A tyrosine on a loop of the target, just after a pair of glycines, is the landmark of this site, with a helix and a patch of strands making up the rest. The target is a carboxypeptidase regulatory-like domain-containing protein from Bordetella, possibly just one domain of it, and the binder is a nanobody. Every structure and every effect on binding described here is computed, not measured.

Target sequence: MSSRFHQAKLACVAVAMLVASGAAWSQDGKPEVRTLGAISYVSGGVGHEEVTYMRSISSQYNLQLLFALSDGGAYVSDVDVRIKSESGQELMAVKSDGPMFYAKLPAGTYEVTATYGGKPQTRKATVADKGAASMKFSWAGPT

Starting nanobody: DVQLQASGGGSVQAGGSLRLSCVASQNLSDFYELGWYRQVPGSQRERVALIFLQFTFYAGSVEGRFTISRDNAKNSIYLQMNNLKPEDSAVYYCRAVGKRAYWGQGTQVTVSS

Folding the sequences together gives this model.
Amino acid sequence: MSSRFHQAKLACVAVAMLVASGAAWSQDGKPEVRTLGAISYVSGGVGHEEVTYMRSISSQYNLQLLFALSDGGAYVSDVDVRIKSESGQELMAVKSDGPMFYAKLPAGTYEVTATYGGKPQTRKATVADKGAASMKFSWAGPT
Amino acid sequence: DVQLQASGGGSVQAGGSLRLSCVASQNLSDFYELGWYRQVPGSQRERVALIFLQFTFYAGSVEGRFTISRDNAKNSIYLQMNNLKPEDSAVYYCRAVGKRAYWGQGTQVTVSS
């Protein structure tokens, strides 16, 4: 395997990066769908365009989370989300991009932990292949 | 241009109930947030109750006493107010948020002790 293969691979990667960066990049309020193993997830809802987008795709996700302060419902972002299987295996540990967090999970029961300001809350979620489990996580605001 | 028409205010003795209504000029499905706010003279408008998507929120001072609801067929948002207190006296405003935020005109609630 010679330098010819090495140069061709670098050239393909460089061209793909340039095309992907310029052509496929959307900044117009479309949250990015991401994948971890068998789970797809998306987080957003910062501003009107993101809320509208998240509404439009919500039927594709069987776990739907909202993050807010408890009094009056100010929405919060940058929530640490951890999902474990019923047997205790960690399936994801990610930070929310916005106050809305959607995931597509295999049907089953999961332990969902949301942490904001260093304060974890843990709840069980049972999801089916159809429909959605919806949960609000709330934290006390500053006192 | 969206119009919101709030009604159902009035005078009631403490412990009484009132139901506020807000009729929108278009389908409620155009909005992702619907709510009720209140204001006493000289104070900031405060959030009382909110529907955001499938979730509801209440101010701590009204939780357990007030219930927000909607009727999509009537393009209407409601606030059921039970066990009213003098502190609930205010002008109540409905709000709807979609492409932009829209406010209804107020309806006065007066609770006498």

Numbering runs sequentially along each chain, with no antibody scheme. That tyrosine is the target's Y75, and the glycines are G72 and G73. The target's helix presents H48, V51 and R55, mostly to CDR1, while its strands present Q64, L66, M100 and S134 to K136, mostly to CDR2. Swaps are always in the binder, and each round is compared with the template, meaning the best design so far.

Round 1 is L53I in CDR2, where the leucine lies against the target's R55 and M100. Predicted affinity increases, and I53 joins the template. The isoleucine touches the same residues, so the contacts don't explain the gain. Its branch sits closer to the backbone, which may suit the local shape better.

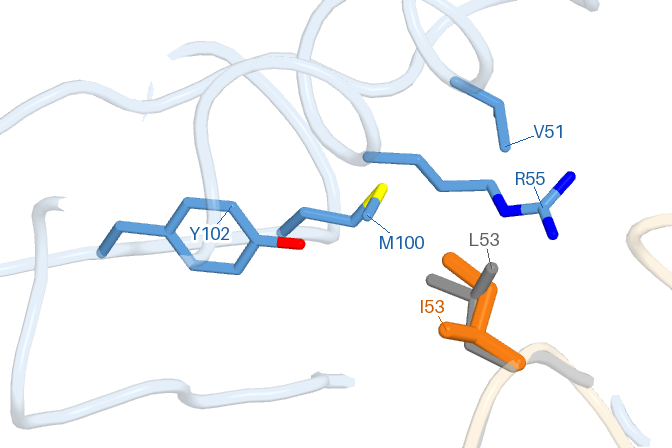
L53I near the target's V51, R55, M100 and Y102, with the old side chain in gray, the new one in orange and target residues in blue. These views use one predicted model apiece and draw its polar contacts as dashes; a bond that most other predictions lack is treated as absent in the text.

Round 2 combines Q54R/F55I in CDR2. Q54 hydrogen bonds to the target's Q64 and S134, and F55 rests on L66, S134, M135 and K136. The pair comes out far behind in the prediction and is dropped. No reliable pose emerges. A long, positive arginine near the target's K136 could be the trouble, as could losing the aromatic ring, but the two can't be separated.

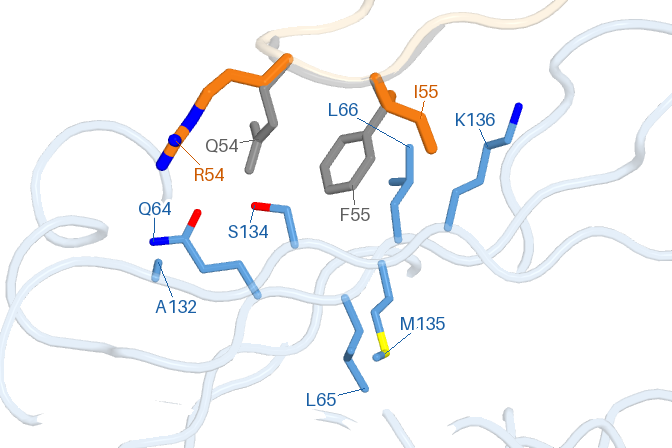
Q54R/F55I laid onto the template's pose, with the target's Q64, L66, S134, M135 and K136.

Round 3 tries F52M. This CDR2 phenylalanine sits among the target's V51, L66, Y75 and M100, where helix, strands and loop meet. Predicted affinity decreases sharply, so F52 stays. The variant can't be placed on the target with confidence. Methionine is hydrophobic too, but a flexible chain probably fills this junction less well than a flat, rigid ring.

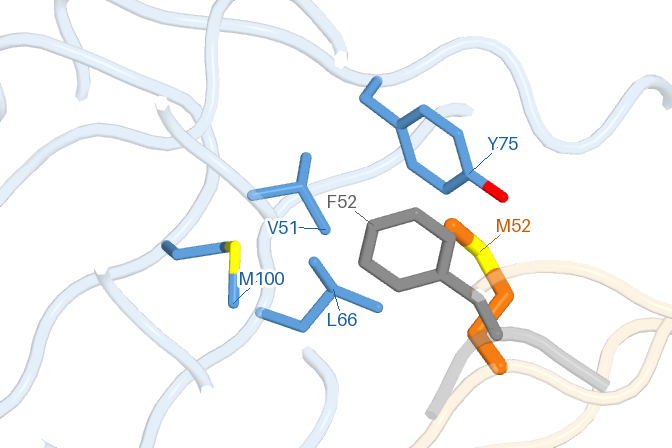
F52M laid onto the template's pose, among the target's V51, L66, Y75 and M100.

Round 4 makes F55W on its own, replacing the ring that covers the target's L66 and S134 to K136. This comes out ahead in the prediction, and the template now carries L53I/F55W. The tryptophan keeps L66 and K136, reaches Q64 and L65, and hydrogen bonds to the backbone of M135. The likely advantage is that an indole spans more of the strand surface and has an NH to donate, which phenylalanine lacks.

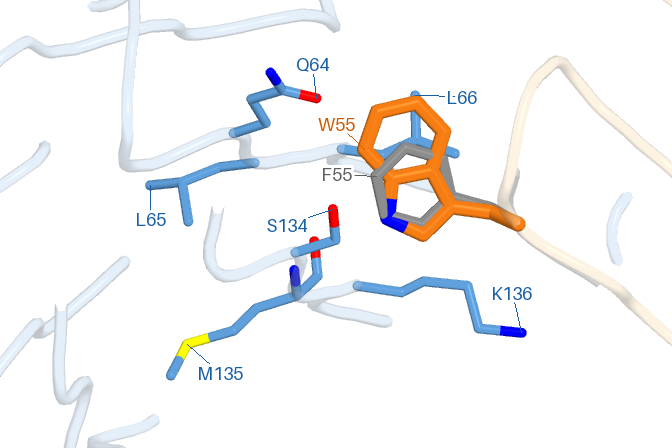
F55W against the target's Q64, L65, L66, S134, M135 and K136.

Round 5 moves to CDR1 with Y32D. In the template, the tyrosine leans on H48, V51 and R55 of the target's helix. The swap brings a large decrease in predicted affinity and is not kept. There is no dependable pose to inspect. An aspartate near an arginine sounds attractive, but this template seems unable to spare the surface that the ring covers.

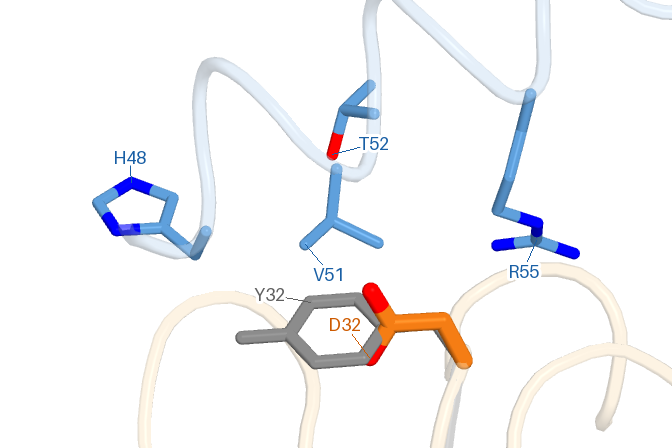
Y32D laid onto the template's pose, beside the target's H48, V51, T52 and R55.

Round 6 is S29W, at a CDR1 position that hydrogen bonds through its backbone to the target's R55. The variant falls behind in the prediction, and serine remains. The backbone bond survives, and the binder even adds bonds from the F31 backbone to R55 and from framework R47 to the backbone of the target's G72. These contacts don't account for the loss, though the bulky ring finds no packing partner of its own.

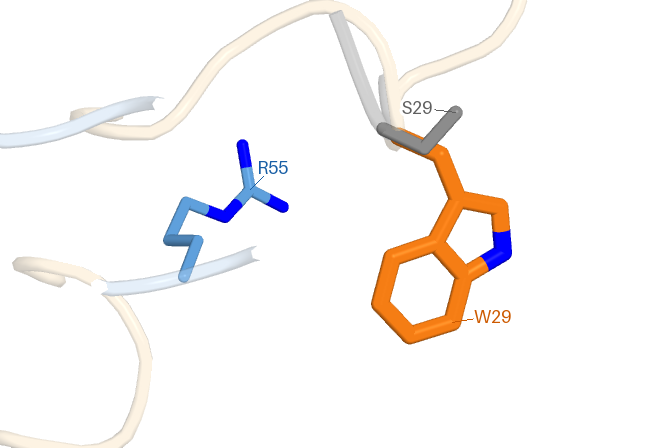
S29W next to the target's R55.

Round 7 tests E33M in CDR1, where the glutamate hydrogen bonds to the target's Y75. Predicted affinity decreases, so the template keeps E33. Methionine still touches Y75 but makes no hydrogen bond, and the binder's Q54 loses its packing against S134. A carboxylate is a good acceptor for a tyrosine hydroxyl, and nonpolar contact appears to be a poor substitute.

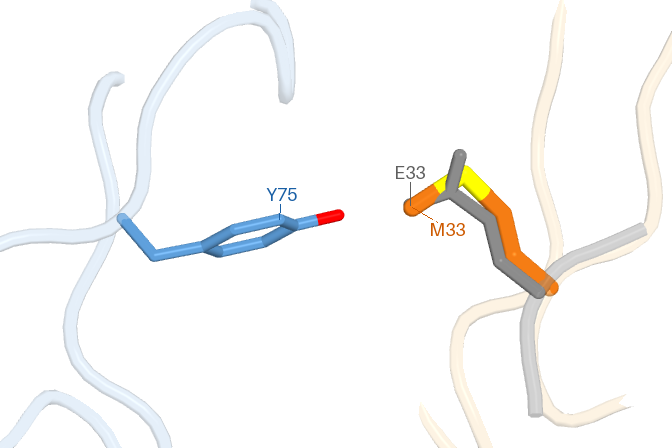
E33M beside the target's Y75.

Round 8 is W55A. The tryptophan covers the target's Q64, L65, L66 and K136 and bonds to the M135 backbone. Alanine comes out far behind in the prediction and is discarded. The nanobody adopts a different pose, with A55 only grazing the target's A74 and Y75. That suggests a large side chain here helps hold CDR2 in place on the strands.

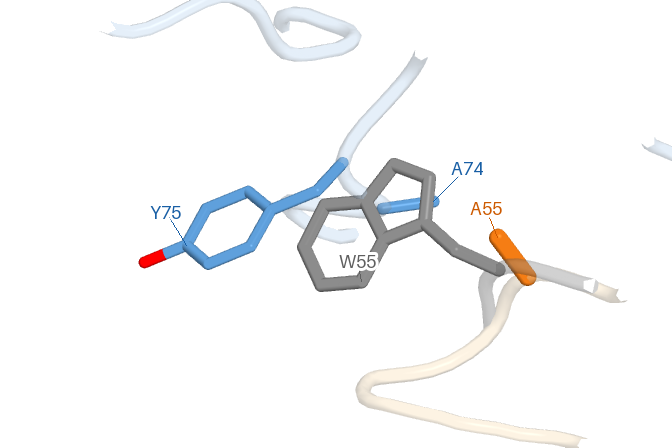
W55A near the target's A74 and Y75, with the previous binder laid onto the new pose.

Round 9 repeats F52M, now with W55 in the template, again replacing the ring between the target's V51, L66, Y75 and M100. Once more, predicted affinity decreases steeply, and the swap is left out. The pose is uncertain, as before, so the tryptophan nearby apparently can't compensate for losing this ring.

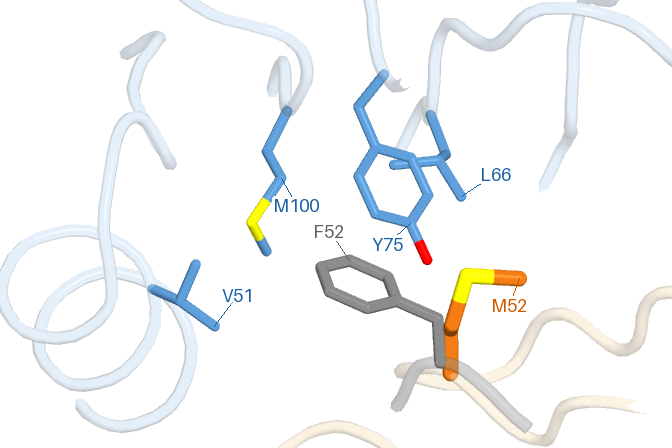
F52M laid onto the current template's pose, with the target's V51, L66, Y75 and M100.

Round 10 pairs Y32D/L50W. Y32 lies on the target's H48, V51 and R55, while L50 in CDR2 only brushes G72 and Y75. Predicted affinity increases greatly, and both swaps enter the template. W50 lies over the target's G72 and G73 and hydrogen bonds to Y75. D32 forms a salt bridge with R55, hydrogen bonds to H48, and still touches H48 and V51. Elsewhere the F31 backbone bonds to R55, R47 bonds to the G72 backbone and I53 reaches V51, while Q54 gives up its packing on S134.

Y32D alone did very poorly on the same template in round 5, so adding W50 is what turns the result around. Glycines leave their backbone open to a flat ring, and that extra anchor may let the aspartate settle against the helix. L50W was not tried with Y32, so we can't say whether aspartate beats tyrosine.

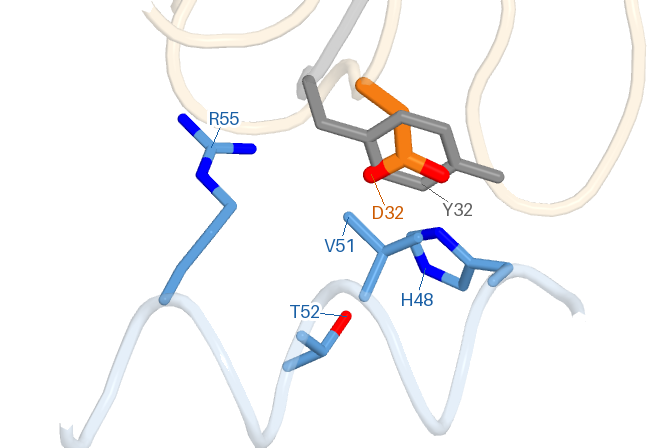
Y32D, from the Y32D/L50W pair, with the target's H48, V51, T52 and R55.

Round 11 is E33V/Q54T, changing the residues that hydrogen bond to the target's Y75 and to its Q64 and S134, respectively. The prediction puts this pair far behind, and neither is kept. V33 has no stable contact, and T54 hardly reaches S134. The binder's W55 picks up the target's M100 as I53 loses it, and the binder's R70 comes close to the like-charged R55 of the target. Both new side chains are probably too short for the old bonds, though their shares of the loss are unknown.

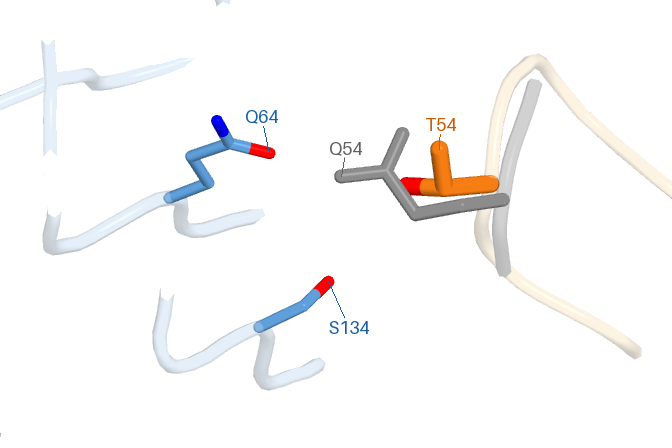
Q54T, from the E33V/Q54T pair, with the target's Q64 and S134.

Round 12 tries F52S at the junction of the target's V51, L66, Y75 and M100. A large decrease in predicted affinity follows, and F52 stays. No trustworthy pose is found. A small polar side chain would leave this hydrophobic spot mostly empty, and together with the methionine results, this points to a need for the ring's size and shape.

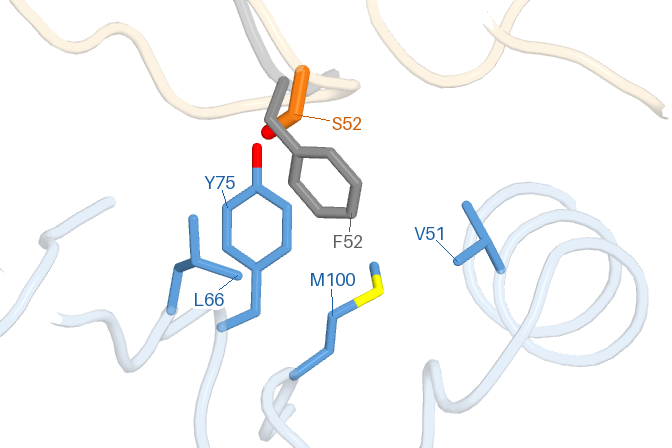
F52S laid onto the template's pose, among the target's V51, L66, Y75 and M100.

Round 13 restores two starting residues with W50L/I53L. W50 covers the target's G72 and G73 and bonds to Y75, and I53 touches V51, R55 and M100. The variant lands far behind in the prediction, leaving the template unchanged. Its placement on the target is unresolved. Round 5 also combined D32 with L50 and did very poorly despite having I53, so losing the tryptophan is probably enough to explain this.

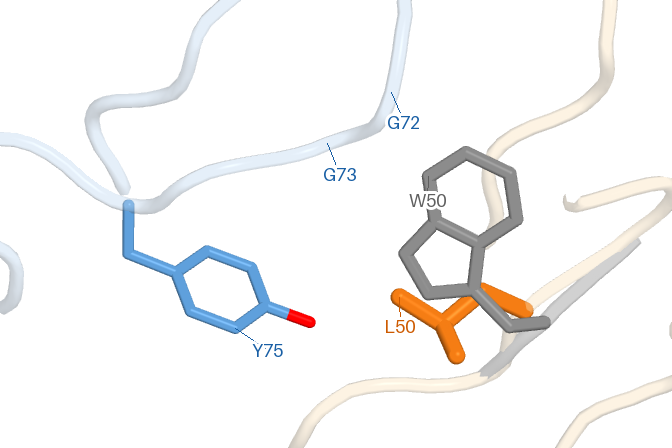
W50L, from the W50L/I53L pair, laid onto the template's pose with the target's G72, G73 and Y75.

Round 14 makes D32N, removing the charge from a residue that forms a salt bridge with the target's R55, bonds to H48 and touches V51. Predicted affinity is about the same, and D32 is retained. Asparagine hydrogen bonds to both H48 and R55 and keeps the V51 contact, while the backbone of G98 in CDR3 gains a bond to H48. With W50 present, a neutral polar group seems to serve as well as a charged one.

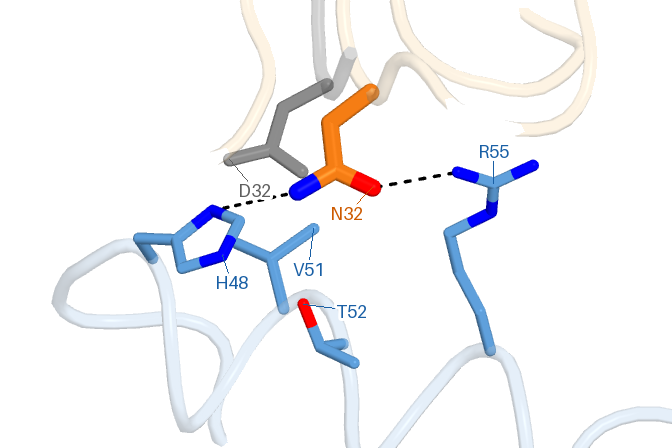
D32N beside the target's H48, V51, T52 and R55.

Round 15 combines E33V/K99S. E33 bonds to the target's Y75, and K99 in CDR3 lies against H48. Predicted affinity decreases heavily, and the pair is set aside. V33 and S99 barely reach those partners, and the binder's D32 loses its packing on H48. Every variant lacking E33 has done worse, which makes the missing Y75 bond a plausible cause, but a cost from K99S can't be excluded.

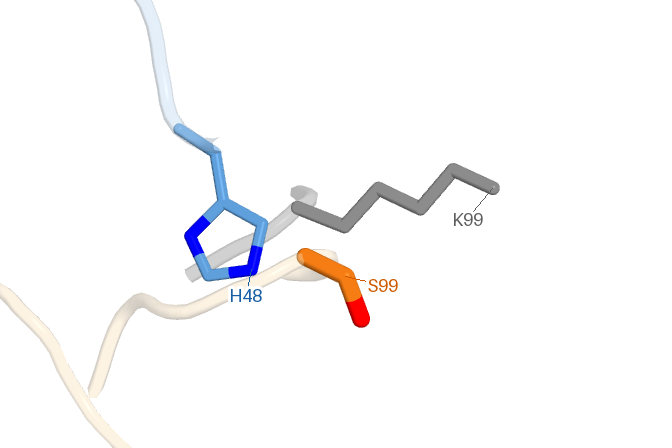
K99S, from the E33V/K99S pair, next to the target's H48.

Round 16 is S29I, at the position whose backbone bonds to the target's R55. It comes out roughly level in the prediction, so serine stays. Isoleucine preserves the bond and adds no contact. A backbone interaction should allow some freedom in the side chain, although the tryptophan result shows that not everything is tolerated.

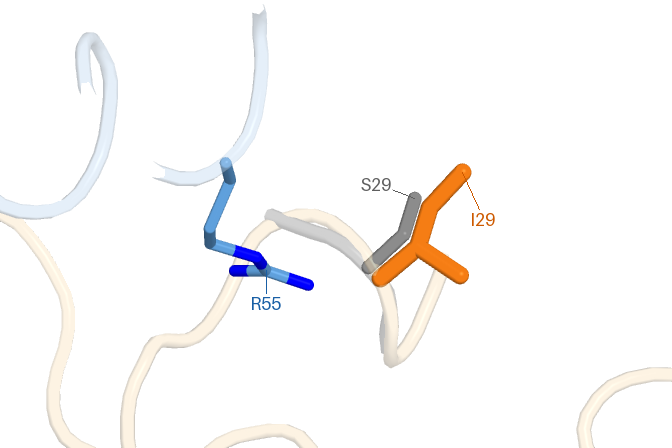
S29I next to the target's R55.

The best design overall is the one from round 10, carrying Y32D/L50W/L53I/F55W. It comes out far ahead of the starting nanobody in the prediction, and its interface is modelled with confidence.

Final nanobody: DVQLQASGGGSVQAGGSLRLSCVASQNLSDFDELGWYRQVPGSQRERVAWIFIQWTFYAGSVEGRFTISRDNAKNSIYLQMNNLKPEDSAVYYCRAVGKRAYWGQGTQVTVSS

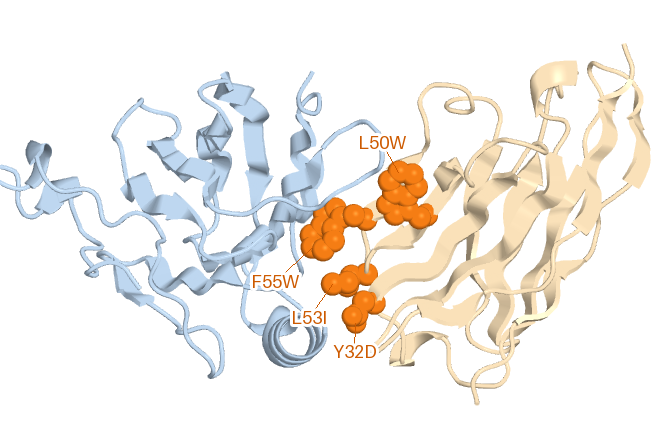
The whole final complex, with the target in pale blue, the binder in pale orange and the side chains that differ from the start as orange spheres.

For this target, the predictions favor a binder built around aromatic side chains in CDR2. They want phenylalanine at 52 for the junction of the target's V51, L66, Y75 and M100, tryptophan at 55 across the strands, and tryptophan at 50 over the glycines and bonded to Y75. Isoleucine is preferred to leucine at 53. The binder's F57 also packs on L66, A68, Y75 and K136, and its R47 bonds to the glycine backbone, but neither was varied.

Around that core, the predictions favor glutamate at 33 to bond with the target's Y75, and accept aspartate or asparagine at 32 facing H48 and R55 when W50 is present. The binder's Q54 and K99 are sensible to keep, though they were only changed in pairs. The things to avoid are methionine or serine at 52, a small side chain at 55, a nonpolar one at 33, tryptophan at 29, and aspartate at 32 while 50 is still leucine.